Nanobody mutations against a DUF4907 domain-containing protein from Rhabdobacter roseus

Target: MVFSRKSTFTLEVQPTASGWGYLIRQEGRVVIDQPTIPVVPGQRSFATRQQAQRVGELVLTKMRAGRFPPTLSLPELDSLGAL

Starting nanobody, numbered sequentially along the chain: QVQLVESGGGLVQAGGSLRLSCAVSGRTSSVVATGWFRQAPGKEREFVAGIFTGDDRTYVADSAKGRFTISRDNAKNSVYLQMDSLKPEDTALYYCAAATVIRNNKFSLASQFDYWGQGTQVTVSS

Co-folded model of the target and the binder:
């Protein structure tokens, strides 16, 4: 069995000018760059590091399951306390 | 670092079909999505369809839903656009494009695509 490079995804939460965002890397290369809350109108960053971490972890889980793009919904964001 | 070459364009009567091909080469492992865009003279470039390398999920613009199908052949590093029930308003220069990063959860904006082909002309006569 060949283990996919998909299993090497990593999450980095980082500050932005207005809050927090996240990066996902595959084999060291950035494949997701999300400085703002996804699906929300405007260019608003996550208010806290913890919000960005929780959303980034869900994204990572979806990507490891082969979901690409790792689409999110407003209910998912709400349930993670990230709105 | 990524090159894209479109083919399969041409002249077709309304109601007809064409299949466009996009051969992707270079650092193909860095490509996270491939999309088709089109531009008619005097109009803005518009998204037609896209496909992602993960689960091969596809998105098709409303103007093409039910008529166009995007697909990928991983072994050939190629992406196809099957265009059925063609209309004169489908006449445009069709571009293949590749993205290496998904930014701001945007999937259908031209600015999300880093590499572009030269385009292939599709002309639909009435």
């Amino acid at each position: 069995m060949v283990f996919s490079r998909k299993s090497t995804f990593t999450l980095e939460v980082q500050p932005t000018a207005s809050g927090w965002g996240y990066l996902i890397r595959q084999e060291g290369r950035v494949v997701i760059d999300q400085p703002t809350i996804p699906v929300v109108p405007g260019q608003r960053s996550f208010a806290t590091r913890q919000q960005a971490q929780r959303v980034g972890e869900l994204v990572l889980t979806k990507m490891r399951a082969g979901r690409f793009p790792p689409t999110l919904s407003l209910p998912e964001l709400d349930s993670l306390g990230a709105l | 670092q990524v090159q894209l070459v479109e083919s399969g364009g041409g002249l077709v009567q309304a109601g007809g079909s064409l299949r466009l091909s996009c051969a992707v080469s270079g650092r193909t492992s860095s490509v996270v999505a491939t999309g088709w865009f089109r531009q008619a003279p005097g109009k803005e470039r518009e998204f037609v369809a896209g496909i992602f390398t993960g689960d091969d999920r596809t998105y098709v613009a409303d103007s093409a839903k039910g008529r166009f199908t995007i697909s990928r052949d991983n072994a050939k590093n190629s992406v196809y656009l099957q265009m059925d029930s063609l209309k004169p308003e489908d006449t445009a220069l069709y571009y293949c494009a590749a993205a290496t990063v998904i930014r701001n959860n945007k999937f259908s904006l031209a600015s999300q695509f880093d590499y572009w082909g030269q385009g292939t002309q599709v002309t639909v006569s009435s």

All structures and effects described here came from computer prediction rather than measurement.

1. V101F was flagged as probably far looser than the baseline, the starting nanobody, and was dropped. In CDR3, V101 had rested against the target strand at V30, V31 and I32. With phenylalanine there, no reliable pose emerged, suggesting that the ring was too bulky for a spot that suited a small branched side chain.

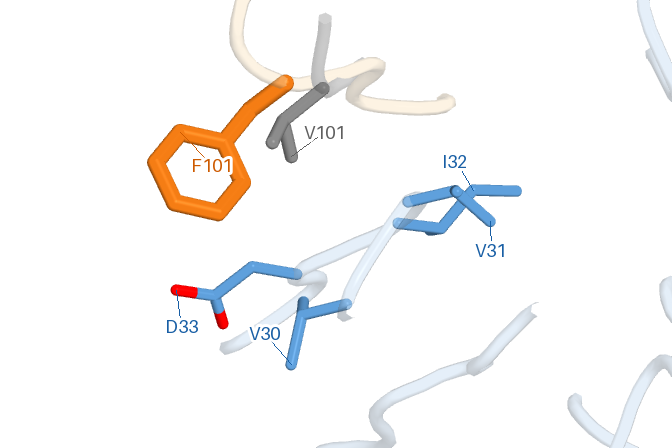
V101F beside target V30 to D33, with the old side chain gray, the new one orange and target residues blue. In every panel, a dashed line is a polar contact in that particular model; the description keeps to bonds found in a majority of the models.

2. The predicted effect of V32I with I102Y on affinity was detrimental. V32 in CDR1 had touched target V31 and F68. I102 in CDR3 had paired its backbone with target V31 and D33 while lying against I32 and F68. Both mutations added bulk near target F68, but the candidate's placement was too uncertain to blame either. Neither was kept.

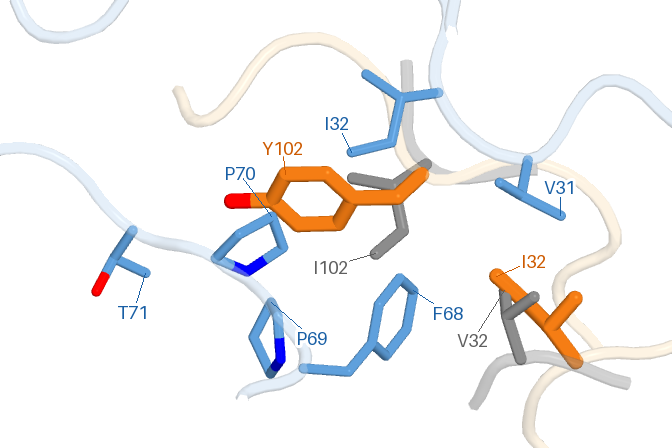
I102Y and V32I near target V31, I32, F68 and P69.

3. With G54I and N104S present, the binder's hold was expected to loosen greatly, so the baseline stayed. G54 in CDR2 had only grazed target F68, whereas N104 in CDR3 had paired backbones with target D33, leaned on P35 and hydrogen-bonded to T36. Serine's shorter reach or crowding by isoleucine could have been responsible; there was no dependable structure to tell.

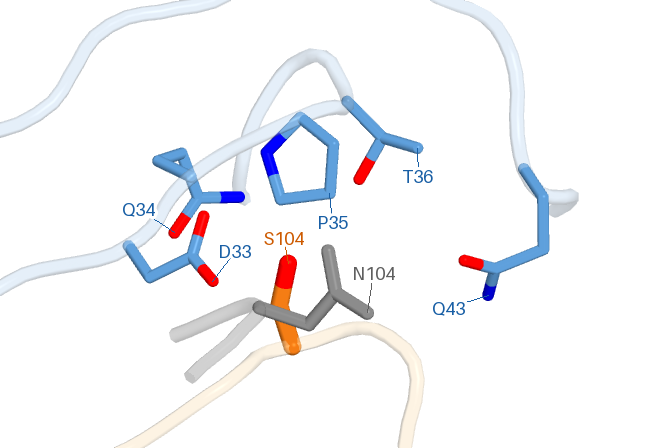
N104S laid onto the earlier pose, near target D33, P35 and T36.

4. V32I with G54I was flagged as probably looser than the baseline. Both enlarged binder residues bordering target F68, and the candidate found no convincing placement. Space around that ring may have been limited, though neither mutation was tested alone. Both were discarded.

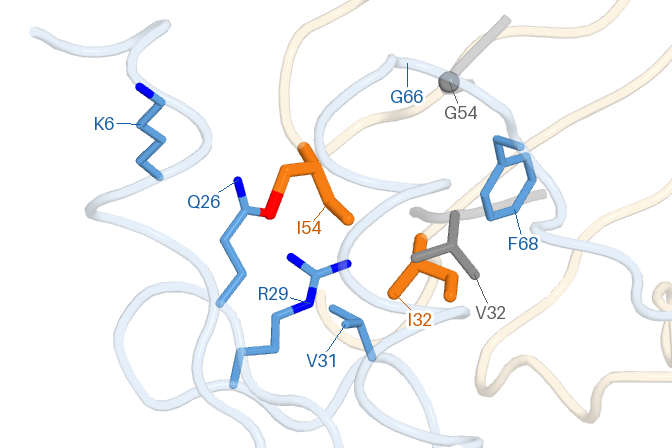
V32I and G54I near target V31, G66 and F68.

5. For G54L, D55F and N105R together, the computed effect on affinity was strongly detrimental. Binder G54 and D55 had skimmed the target's G66 to F68 loop, and N105 in CDR3 had made a hydrogen bond involving the backbone with target Q34. All three replacements were larger, but with no trustworthy pose the cause remained open, and the baseline stood.

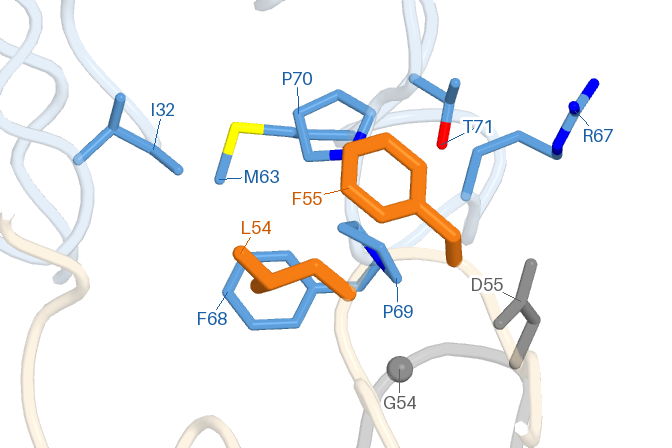
D55F and G54L laid onto the earlier pose, near target R67, F68 and P69.

6. With T53L in place, the predicted hold stayed about the same. Neither threonine nor leucine at this CDR2 position touched the target consistently, so the extra hydrophobic surface apparently had nothing to cover. Nearby binder D55 settled against target F68 without evident benefit, and the mutation was not adopted.

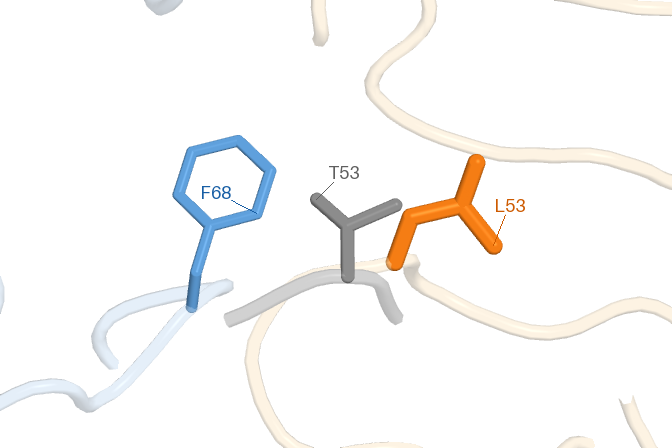
T53L with target F68.

7. R57H was flagged as probably looser than the baseline and was left behind. R57 in CDR2 had hydrogen-bonded to the backbone of target P69. The histidine candidate could not be placed reliably, plausibly because its shorter side chain could not reach that carbonyl.

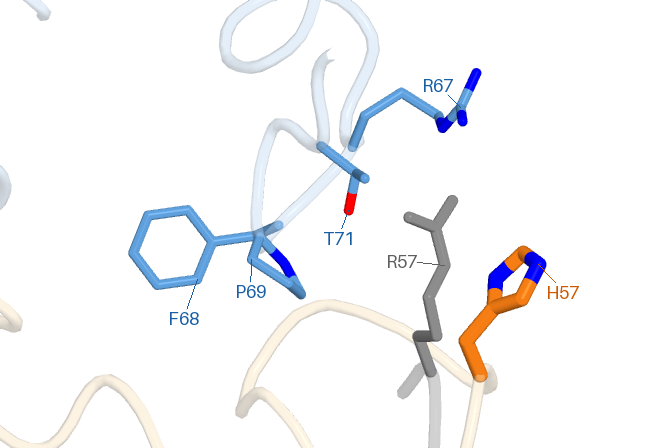
R57H laid onto the earlier pose, near target F68, P69 and T71.

8. The predicted effect of I102Y alone on affinity was beneficial, and it became the baseline. Tyrosine kept the backbone pairing with target V31 and D33 and extended the packing from I32 and F68 to P69 and P70. Aromatic rings sit well against prolines, which may explain the gain. The pose also shifted: binder R103 gained hydrogen bonds to target T36 and Q43, while binder N104 traded its D33 backbone pairing for a bond to Q34. In hindsight, V32I looked like the liability in candidate 2.

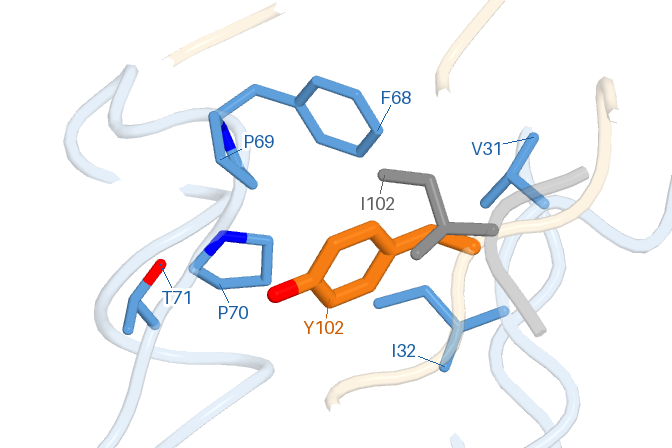
I102Y among target I32, F68, P69 and P70.

9. With S30T and V31T in CDR1, the hold was expected to tighten, and both joined the baseline. Neither position had steady target contact in the shifted pose. Afterwards, binder T30 just brushed target R29 and binder T31 still had no regular partner, so the contacts did not explain the improvement.

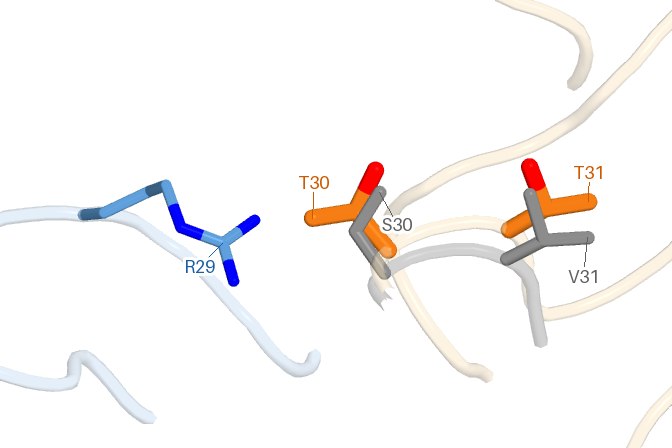
S30T and V31T with target R29.

10. V101Y with Y102H was flagged as probably much looser than the baseline and was rejected. Binder V101 had lain against target I32 and D33, and Y102 had covered the patch from I32 to P70. No credible pose remained. An aromatic at 101 echoed candidate 1, although the smaller, more polar histidine could also have hurt.

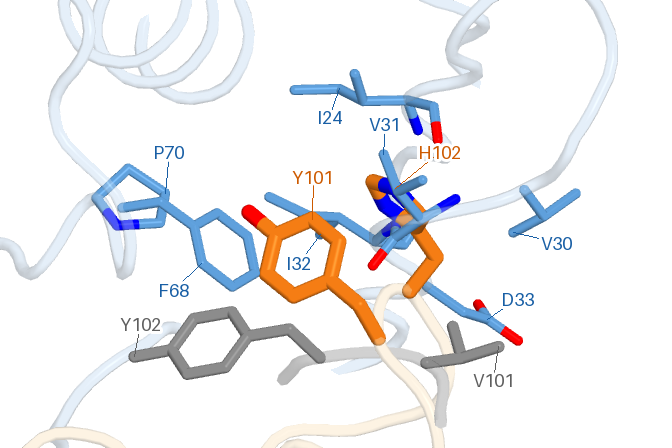
Y102H and V101Y laid onto the earlier pose, near target V30, I32, D33 and F68.

11. The modelled effect of N105M on affinity was severely detrimental. In this baseline, binder N105 had hydrogen-bonded to target Q34 and T36 and to the backbone of I37 and V40. Methionine merely rested on target P38, and binder R103 lost its bonds to T36 and Q43. This pose seemed to depend on that polar network, and asparagine stayed for the next candidate.

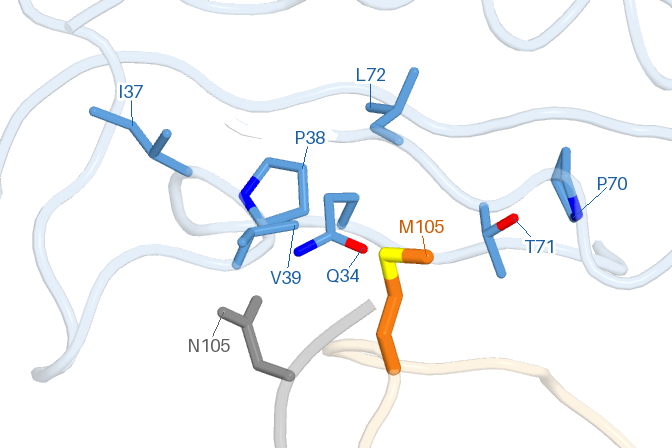
N105M near target Q34, I37, P38 and P70.

12. With T30N, V32Y and Y102V, the hold was predicted to loosen. Binder N30 gained a hydrogen bond to target R29, and Y32 reached target P69 as well as F68. However, V102 gave up both target prolines, and binder R103 lost its hydrogen bonds as the pose moved. Those losses may have outweighed the gains, and none of the three was retained.

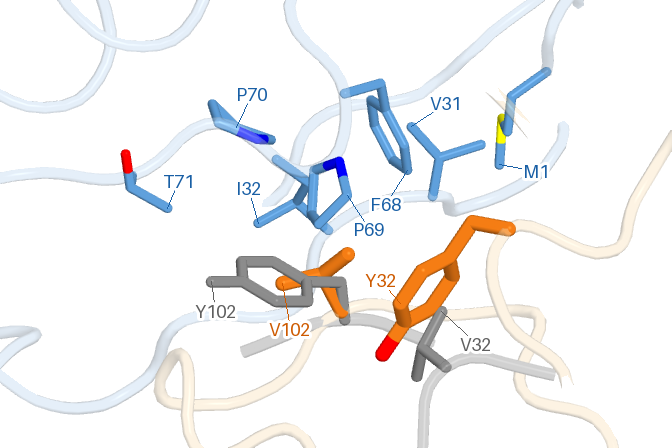
Y102V and V32Y near target I32, F68, P69 and P70.

13. D55N, Y102L and N105M together were flagged as probably tighter than the baseline, and all were carried forward. Unlike the aspartate, binder N55 lay against target F68 and hydrogen-bonded to its backbone, something suited to an amide donor. L102 kept the strand pairing and packed against target I32, F68 and P69. In a shifted pose, M105 gave up asparagine's polar network and covered target P70 and T71. Leucine may have freed room at P70 for methionine, which would explain the contrast with candidate 11, but the gain could only be credited to the set.

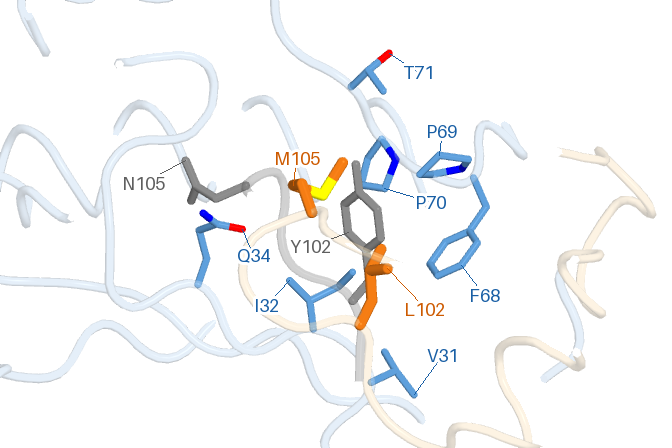
Y102L and N105M near target I32, F68, P70 and T71.

14. From T30S with L102I, no real effect on affinity was expected. Binder S30 made fainter contact with target R29, and I102 lost target P69 but kept I32, F68 and the backbone pairing. Those retained contacts apparently sufficed, and the baseline was unchanged.

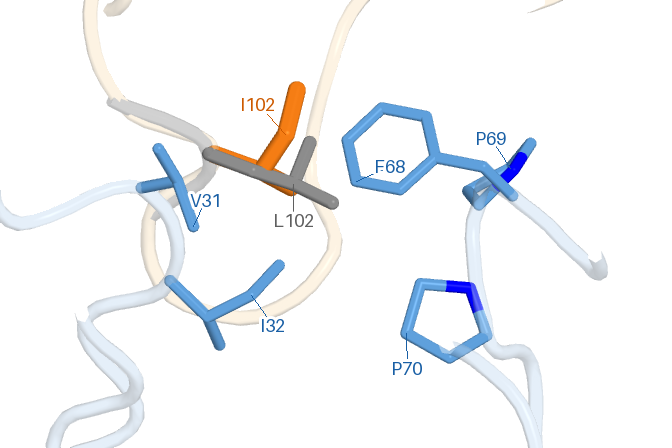
L102I near target I32, F68 and P69.

15. With G54R, S108G and F113Y, the computed hold loosened, so none was kept. Binder G54 had lightly touched target M1 and F3. Arginine reached target F9 and F68 and hydrogen-bonded to Q26, but binder S29 and V32 lost their contacts with target M1. The two CDR3 positions had no steady target contact before or after, though they could have affected loop shape.

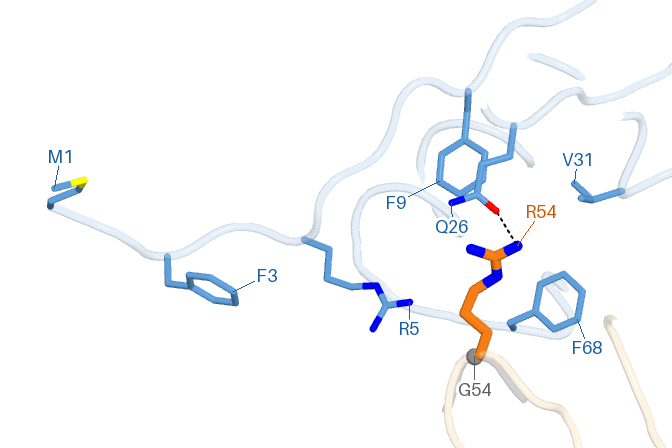
G54R near target M1, F9, Q26 and F68.

16. A33L with G54R was flagged as probably looser than the baseline and was set aside. L33 in CDR1 reached target F68, which alanine had not, while binder R54 lay against target Q26 and R29, bringing two positive charges together. The pose shifted, and binder S29 and V32 again lost target M1. That loss, shared by both G54R candidates, was a plausible cause, with repulsion perhaps adding to it here.

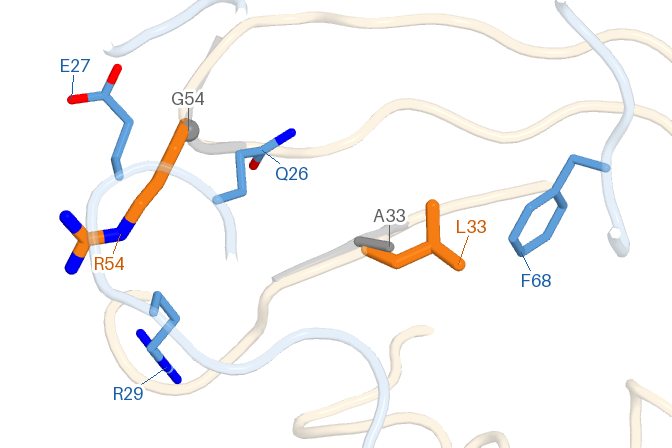
G54R and A33L near target Q26, R29 and F68, with the old binder laid onto the new pose.

17. The predicted effect of F52Y with L102R on affinity was heavily detrimental, and both were dropped. F52 in CDR2 had packed against target F68 and P69, which binder L102 shared. No dependable pose was found. Putting a charge into this hydrophobic patch seemed the likelier problem, but the added hydroxyl was not tested separately.

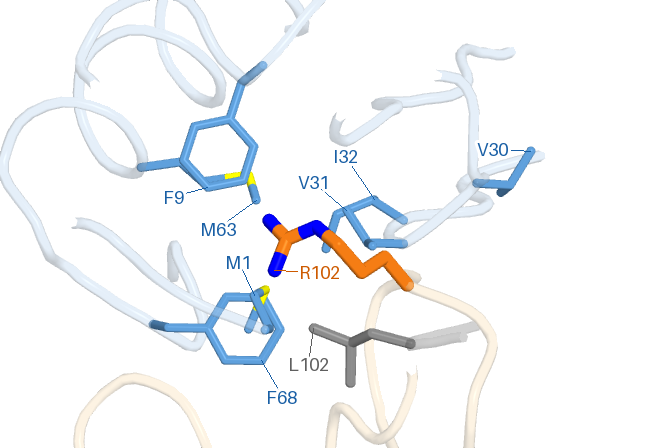
L102R laid onto the earlier pose, near target V31, I32 and F68.

18. With N104G present, the hold was expected to loosen, and asparagine was retained. Glycine preserved the backbone pairing with target D33 but lost the P35 packing and the T36 hydrogen bond. Binder L102 and M105 also lost target P69 and T71, respectively, suggesting that asparagine helped seat the surrounding loop.

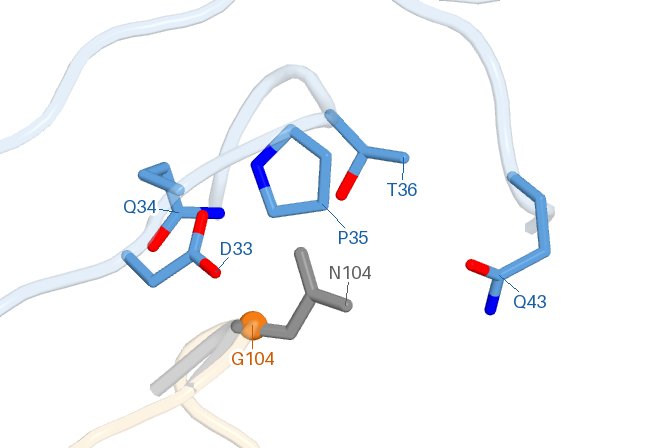
N104G near target D33, P35 and T36.

The best design was candidate 13, which differed from the start by S30T, V31T, D55N, I102L and N105M and was predicted to bind far more tightly.

Final sequence: QVQLVESGGGLVQAGGSLRLSCAVSGRTSTTVATGWFRQAPGKEREFVAGIFTGNDRTYVADSAKGRFTISRDNAKNSVYLQMDSLKPEDTALYYCAAATVLRNMKFSLASQFDYWGQGTQVTVSS

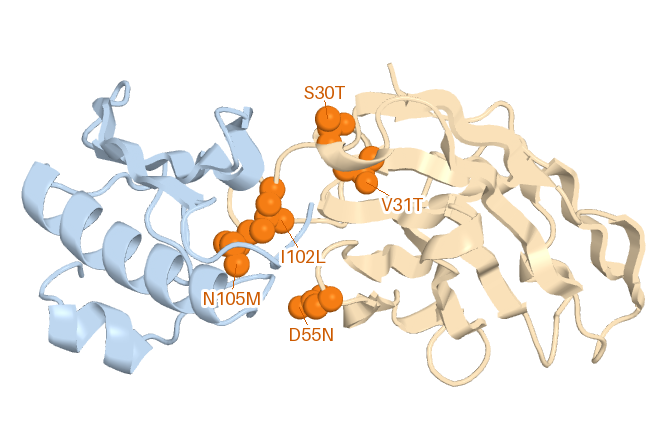
The final complex, with the target pale blue, the binder pale orange and side chains that differ from the start as orange spheres.

Overall, the predictions favored a CDR3 that paired its backbone with target V31 and D33 through binder positions 102 and 104. They favored valine at 101, a sizeable uncharged residue at 102 (leucine, isoleucine or tyrosine, depending on context) against target I32 and F68, and asparagine at 104 for target P35 and T36. Binder R103 formed a salt bridge with target D33 in the final model. Methionine at 105 covered target P70 and T71, but helped form a better design only alongside N55 and L102.

Around the target's F68 and P69, the preferred arrangement was hydrophobic cover from binder V32, F52 and F107, with N55 donating a hydrogen bond to the target backbone. Arginine fared better than histidine at binder 57, and CDR1, with threonines at 30 and 31, met target R29 and M1.

The predictions argued against an aromatic at binder 101 or removing the side chain at 104. Larger residues at 32 or 54, and histidine or arginine at 102, also looked worth avoiding, though that evidence came only from combined mutations.